An exposed phenylalanine sat among the strands that formed the binding site on this target, an ACT domain-containing protein from unclassified Gammaproteobacteria. The starting binder, a 68-residue minibinder, laid two helices across those strands. All structures and binding effects described here were predicted by computation, and none was measured.

Target sequence: MKKIILSVLGHDRPGILAAVSELLLVNGCNIENASQTILQSVFGSLLLVTLPEDLSPDTLRSRMSATLSGMALDIFIKEFPSSLVQEPVVQPTEAFILTAFGPDQPGLVSAVSRCVANHGINISNLRAVFKGGNEPGDNVMIFEVDIPVGVDLKQVNNDLDKIAVRLNLTINLQHRGIFNAMNRI

Starting binder: MSRRRRRRRRRRRERLVIEFIEEFAEEMIEEFMEGPDIDEETKERIAAIIRILARQAMASVPIFAETL

Computed backbone of the complex, before any changes:
Amino acid sequence: MKKIILSVLGHDRPGILAAVSELLLVNGCNIENASQTILQSVFGSLLLVTLPEDLSPDTLRSRMSATLSGMALDIFIKEFPSSLVQEPVVQPTEAFILTAFGPDQPGLVSAVSRCVANHGINISNLRAVFKGGNEPGDNVMIFEVDIPVGVDLKQVNNDLDKIAVRLNLTINLQHRGIFNAMNRI
Amino acid sequence: MSRRRRRRRRRRRERLVIEFIEEFAEEMIEEFMEGPDIDEETKERIAAIIRILARQAMASVPIFAETL
Repeated sequence: MKKIILSVLGHDRPGILAAVSELLLVNGCNIENASQTILQSVFGSLLLVTLPEDLSPDTLRSRMSATLSGMALDIFIKEFPSSLVQEPVVQPTEAFILTAFGPDQPGLVSAVSRCVANHGINISNLRAVFKGGNEPGDNVMIFEVDIPVGVDLKQVNNDLDKIAVRLNLTINLQHRGIFNAMNRI
Repeated sequence: MSRRRRRRRRRRRERLVIEFIEEFAEEMIEEFMEGPDIDEETKERIAAIIRILARQAMASVPIFAETL
């Protein structure tokens, strides 16, 4: 994956960093670090960004120029040489099962997906499992997730609990080995 | 020994990342100094903000170099 350093400079106005951030996220980029400051009406930002495999820095520059043209911004991009972009460290992950029980709620998948993505967690599979019967709210959603070693699971569970309260759901996160033993599949 | 070698590699990579950020900052400043006809006070402000941003990024290198 390509990594870049990106800077945006110009006359300060509301919404510059928000517009930049949204454009990057819509294009599948990950913002690793961001700083900004304002000095005497000049806005400046500096971001470290990871690009998806199918996006070149030149294409990103063109899209940023087109999208941000009405803001009179100067955009600087430099790609990190591959020698600085890490040693290939296979990030070890552990497989977990995230289950969501409760009423069929619009936005359940979106809310869970956003939450786990914010913690660097990938969803490798998603399926719906009905418990039987024909009653509303007898839905089970099962997310198979790969959690990087070192992720703060307590913080993940706290964020999932907030979603569960908001959407009137029961959400559990279990190591796959424990899940399989309890369900005897 | 492998712990000492791992620490030495990390410190070297952090130093190279810092140098990369410094180089990027100087390149930006150079482009503004050579670019459109901007008054000297505005050029000085732009150079100052680029240096502030670069210092902030360099101070964060131990944190984000692990994800780089």

That phenylalanine was target F76, flanked by binder F24, M28, E31 and F32 from helix 1. Each candidate was made from the baseline, the best design up to that point, and compared with it. Mutated residues are always the binder's, and the residues they contact are the target's.

The first candidate combined R9->A, L16->V, F32->Y and I50->H. R9 had no steady partner, L16 touched L84, F32 lay against L9, D74 and F76, and I50 met L9. The set was predicted to be strongly deleterious, leaving no reliable pose. Polar groups near target L9 may have been costly, but no mutation was isolated.

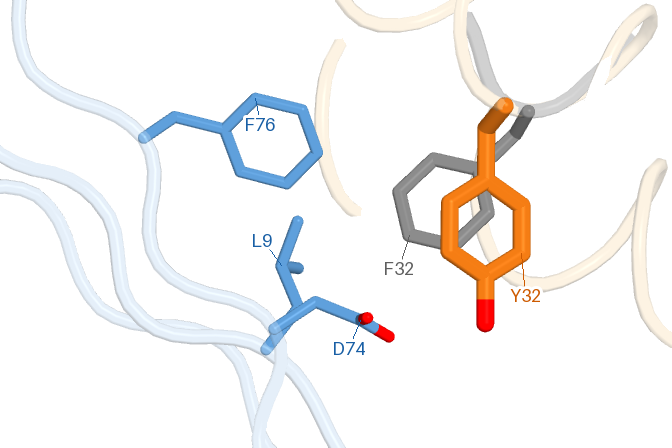
F32->Y near target L9, D74 and F76, overlaid on the earlier pose, with the old side chain gray, the new one orange and target residues blue. Throughout, dashed lines are the polar contacts of just the one model drawn; the text follows the consensus of the predictions, so the two can differ.

T67->L changed the end of helix 2, where threonine made a backbone hydrogen bond to K3. It was predicted to be beneficial and became the baseline. Leucine kept that bond and reached E32, while binder E66 gained a backbone hydrogen bond to target Q86. The larger nonpolar side chain probably seated the helix end better.

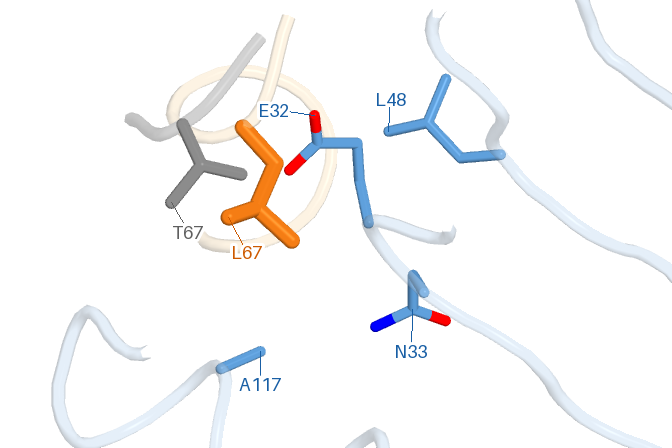
T67->L beside target E32, N33, L48 and A117.

L16->M, I50->L, A65->M and L67->G came next. The old residues touched L84, L9, Q86 (by a backbone hydrogen bond) and K3 and E32, respectively. Together they were computed to be highly unfavorable. M16 and L50 kept their partners, but the E32 contact vanished, as did the bonds from binder positions 65 and 66 to Q86. Glycine, being flexible, may have loosened the helix end.

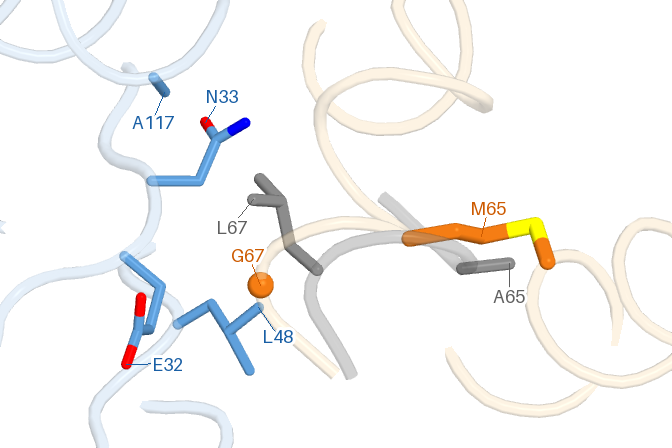
L67->G and A65->M with target E32, N33, L48 and A117.

Another candidate carried F24->L, M28->Y, E31->V and L53->R. The first three positions bordered F76, and L53 rested on Q36, T37, G44, S45 and L46. The combination was predicted to weaken binding greatly, and no dependable pose emerged. Burying arginine against the sheet was one plausible cause among several.

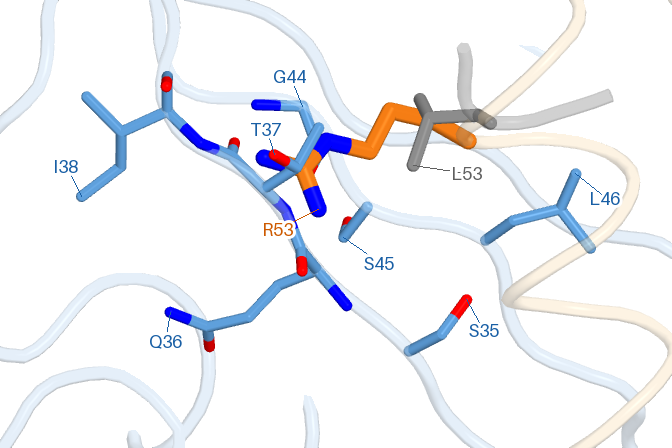
L53->R near target Q36, T37, G44, S45 and L46, overlaid on the earlier pose.

F24->R alone replaced the ring that spanned I5, S7, F76, I77 and K78. The change was computed to be very unfavorable, with no trustworthy placement of the binder. Arginine presumably brought charge onto a largely nonpolar patch, next to the target's own positive K78.

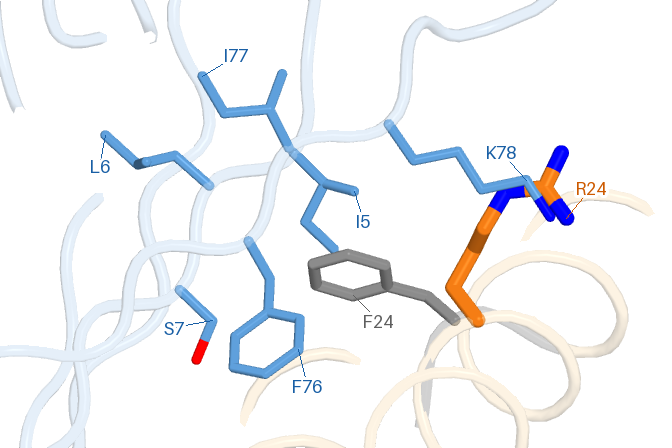
F24->R among target I5, S7, F76, I77 and K78, overlaid on the earlier pose.

I63->L altered a helix 2 residue that only grazed N118. It was predicted to be deleterious. Leucine found no steady partner, and binder R13 lost its packing against target L84, but these small shifts did not explain the result.

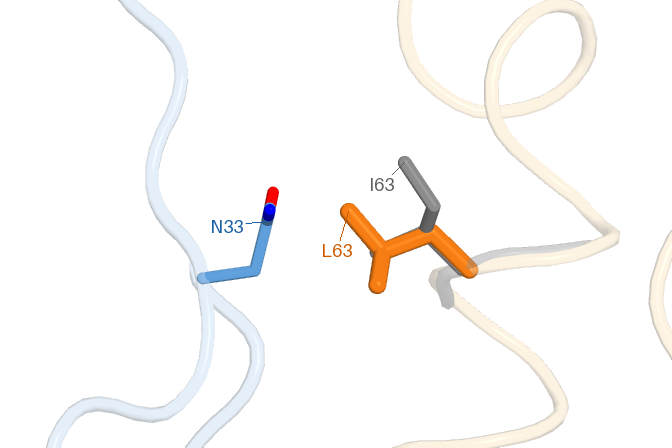
I63->L near target N33, with the old binder overlaid on the new pose.

R13->N, F20->L, L53->N and L68->M were tried together. R13 hydrogen-bonded to the L84 backbone, F20 covered I5 and K78 through P81, L53 sat on the sheet, and L68 touched K3, L48, F80 and Q86. The prediction was for much weaker binding. N53 formed hydrogen bonds to T37 and the G44 backbone but left Q36 and L46, L20 gave up E79 and P81, and positions 13 and 68 lost their hydrogen bonds. The new polar contacts apparently could not repay these losses.

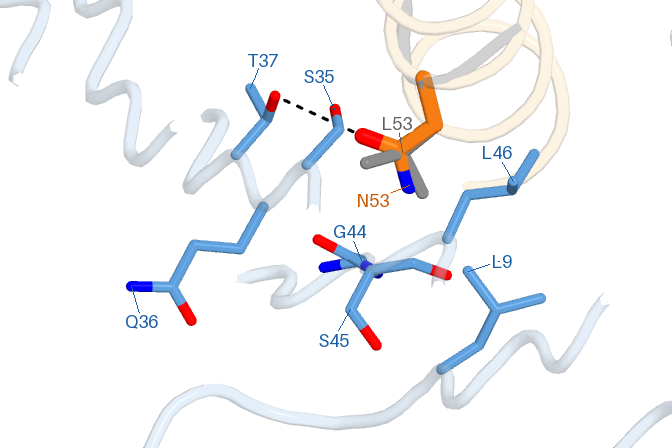
L53->N with target Q36, T37, G44, S45 and L46, with the old binder overlaid on the new pose.

E23->L, F24->Y, F32->Y and R45->M changed a salt bridge to K78, both rings beside F76, and a hydrogen bond to the Q40 backbone. This candidate was computed to be unfavorable. Y24 hydrogen-bonded to S7 and Y32 to D74, while M45 met L39, Q40 and V42. However, the salt bridge and the Q40 bond were gone and Y24 no longer touched F76, which may have outweighed the gains.

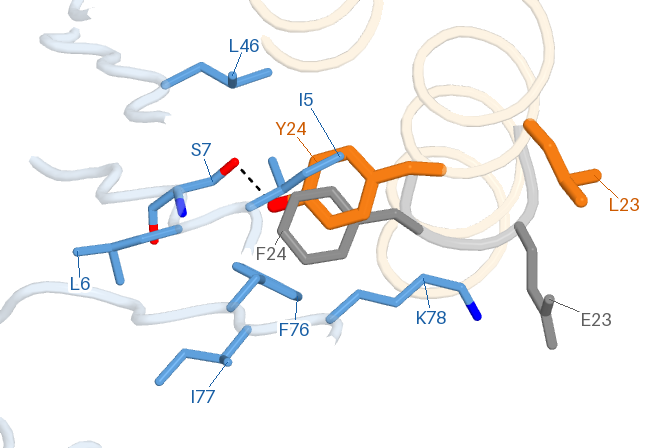
F24->Y and E23->L with target I5, S7, L46, F76 and K78.

E31->L swapped a glutamate lying against F76 for a nonpolar residue. The swap was predicted to be strongly deleterious. Leucine still touched F76, and only the packing of binder R13 against L84 was lost, so the contacts offered little explanation.

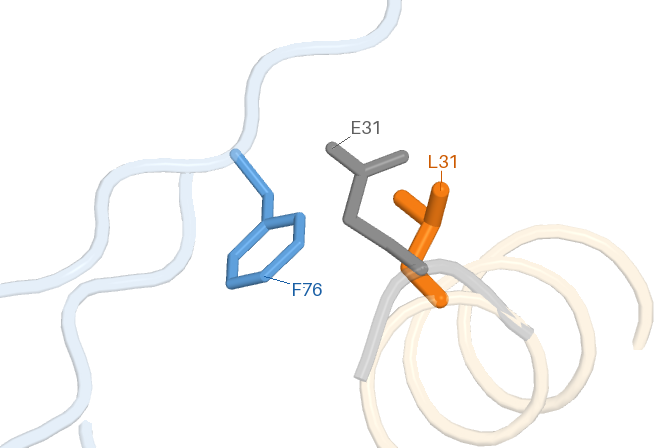
E31->L beside target F76.

F24->E put an acid in place of the ring between I5, F76 and K78. Binding was predicted to weaken sharply, and the pose became uncertain. With both charges faring badly here, burial of a charged group and loss of the ring were the likely problems.

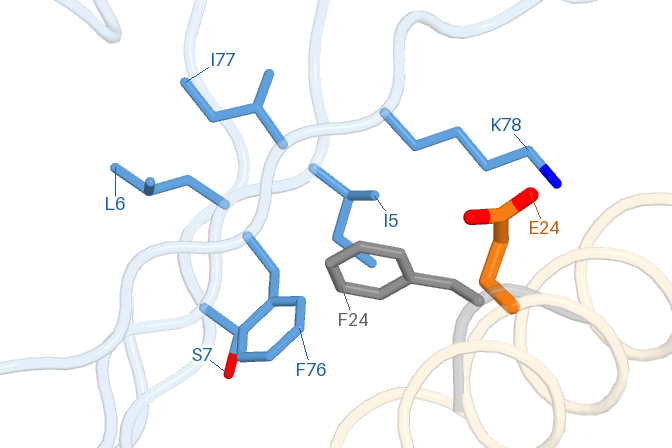
F24->E among target I5, S7, F76, I77 and K78, overlaid on the earlier pose.

F20->I, F24->N, E27->D and F64->M affected both rings over I5, a salt bridge to K78, and a ring that began against N33 and L48. The set was computed to be highly unfavorable and gave no credible pose. Removing so much aromatic surface probably undermined the fit, though no single mutation could be blamed.

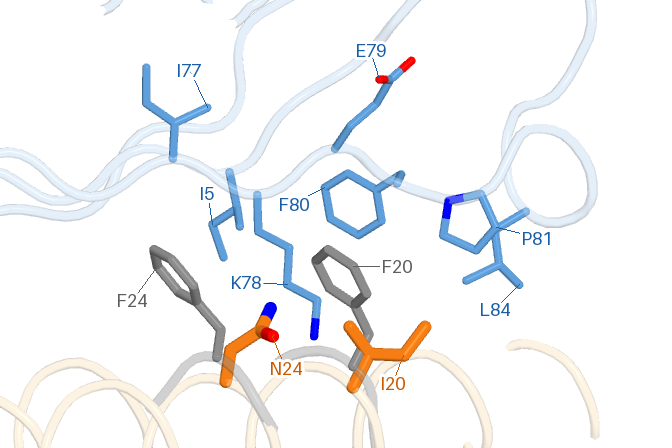
F24->N and F20->I near target I5, K78, F80 and P81, overlaid on the earlier pose.

I49->N changed a helix 2 residue nestled among T37, I38, L39, V42, F43 and G44. It was predicted to be severely deleterious, and the binder had no well-defined position. An amide in this hydrophobic patch likely gave up water without finding hydrogen-bond partners.

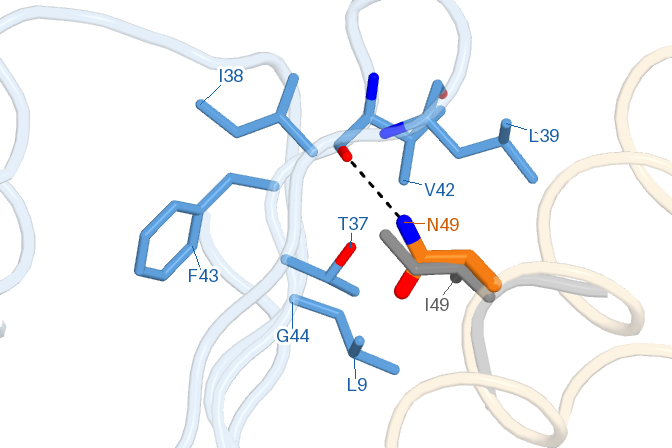
I49->N with target T37, L39, V42, F43 and G44.

R13->I, L16->V, R45->N and E66->T targeted the interface margins, where R13 and L16 touched L84, R45 bonded to Q40, and E66 bonded through its backbone to Q86. They were predicted to weaken binding greatly, again without a reliable pose. The shorter side chains may have failed to reach their partners.

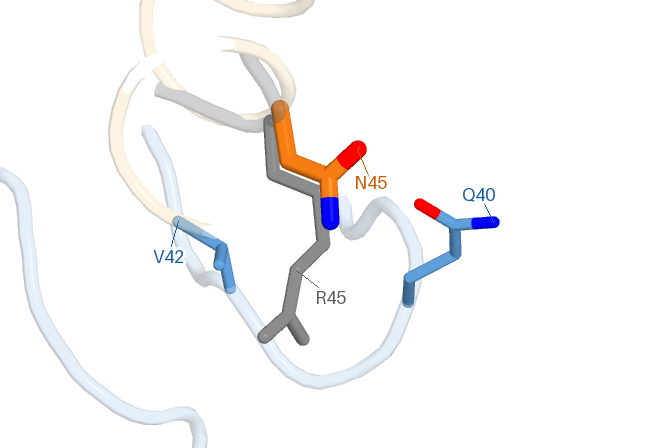
R45->N near target Q40 and V42, overlaid on the earlier pose.

F32->I replaced the ring touching L9, D74 and F76. It was computed to be favorable and was carried into the baseline. Isoleucine kept D74 and F76 but not L9, while binder A59 gained target V109 and S110, and binder I63 gained target S113. The smaller side chain may have let the helices settle differently.

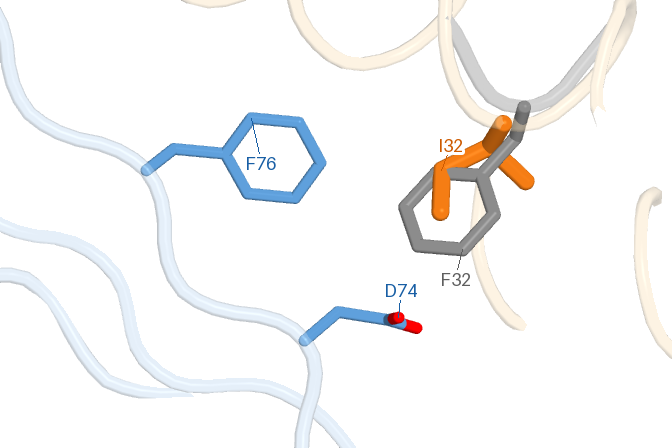
F32->I beside target D74 and F76, with the old binder overlaid on the new pose.

M28->I changed a side chain that contacted S7 and F76. The mutation was predicted to be deleterious. Isoleucine retained only F76, and binder I49 and A59 lost contacts. The branched residue seemingly lacked methionine's reach toward S7.

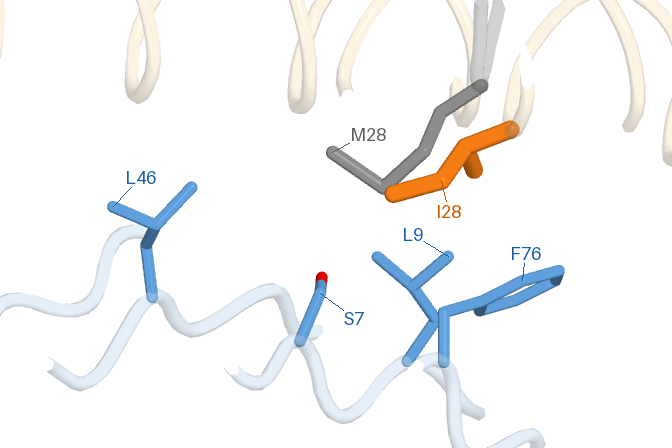
M28->I with target S7, L9, L46 and F76.

G35->I fell in the loop between the helices, with no steady target contact. It was computed to be unfavorable. Isoleucine also touched nothing steadily, while binder I49 lost F43 and A59 lost V109 and S110. The turn may have needed glycine's backbone freedom.

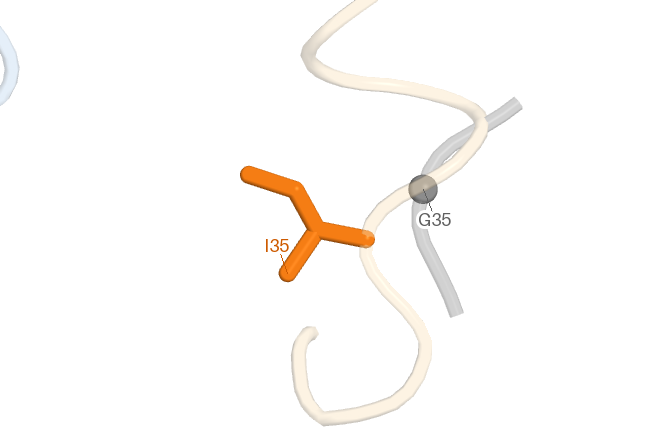
G35->I, with no target residue close enough to be drawn.

I46->K, I49->V, S60->Q and I63->E all lay in helix 2. I46 brushed L9 and D74, I49 occupied the L39 and V42 patch, S60 skimmed V109 and S113, and I63 now rested on S113, V116, A117, N122 and I123. The set was predicted to strengthen binding and became the baseline. K46 lay along L9 and formed a salt bridge with D74, V49 kept most of its patch and added L9, and Q60 and E63 had no steady partners. The salt bridge was a plausible contributor, though it was never tested alone.

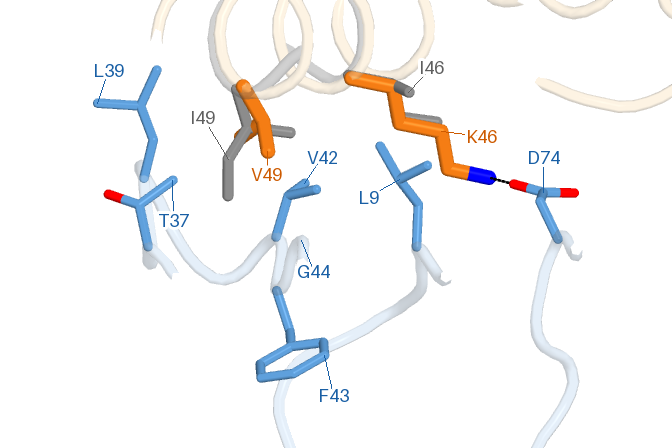
I49->V and I46->K with target L9, T37, L39, V42 and D74.

That candidate was the best overall, carrying T67->L, F32->I, I46->K, I49->V, S60->Q and I63->E. It was predicted to bind much more strongly than the start, with a confidently modelled interface.

Final binder: MSRRRRRRRRRRRERLVIEFIEEFAEEMIEEIMEGPDIDEETKERKAAVIRILARQAMAQVPEFAELL

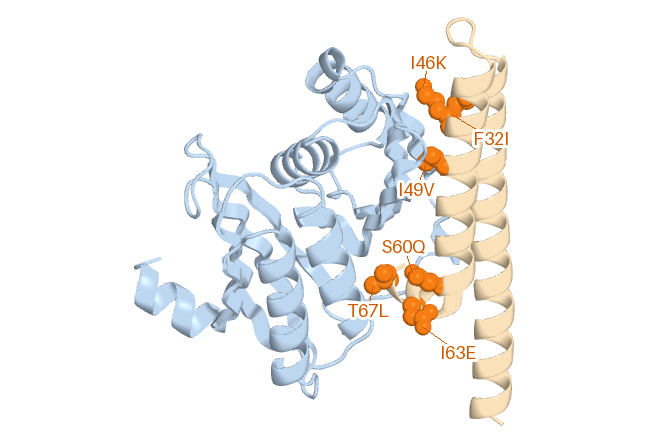
The final complex, with the target pale blue, the binder pale orange and side chains that differ from the start as orange spheres.

The predictions favored nonpolar coverage of the target's strands. On helix 1 this meant binder F24 across target I5 and F76, a long M28 reaching S7, and isoleucine over phenylalanine at position 32. On helix 2 it meant isoleucine or valine at 49, against target L39 and V42, and leucine at 67. Binder F20, L53 and L68 also stayed in the best design, though they were changed only in combinations.

Around that core, the favored design paired binder E23 and E27 with target K78, and binder K46 with target D74, while binder R13 and R45 bonded to the target backbone at L84 and Q40. The predictions argued against charge at binder position 24, asparagine at 49, leucine in place of E31 and isoleucine in place of loop G35, and against trading established packing and salt bridges for new hydrogen bonds.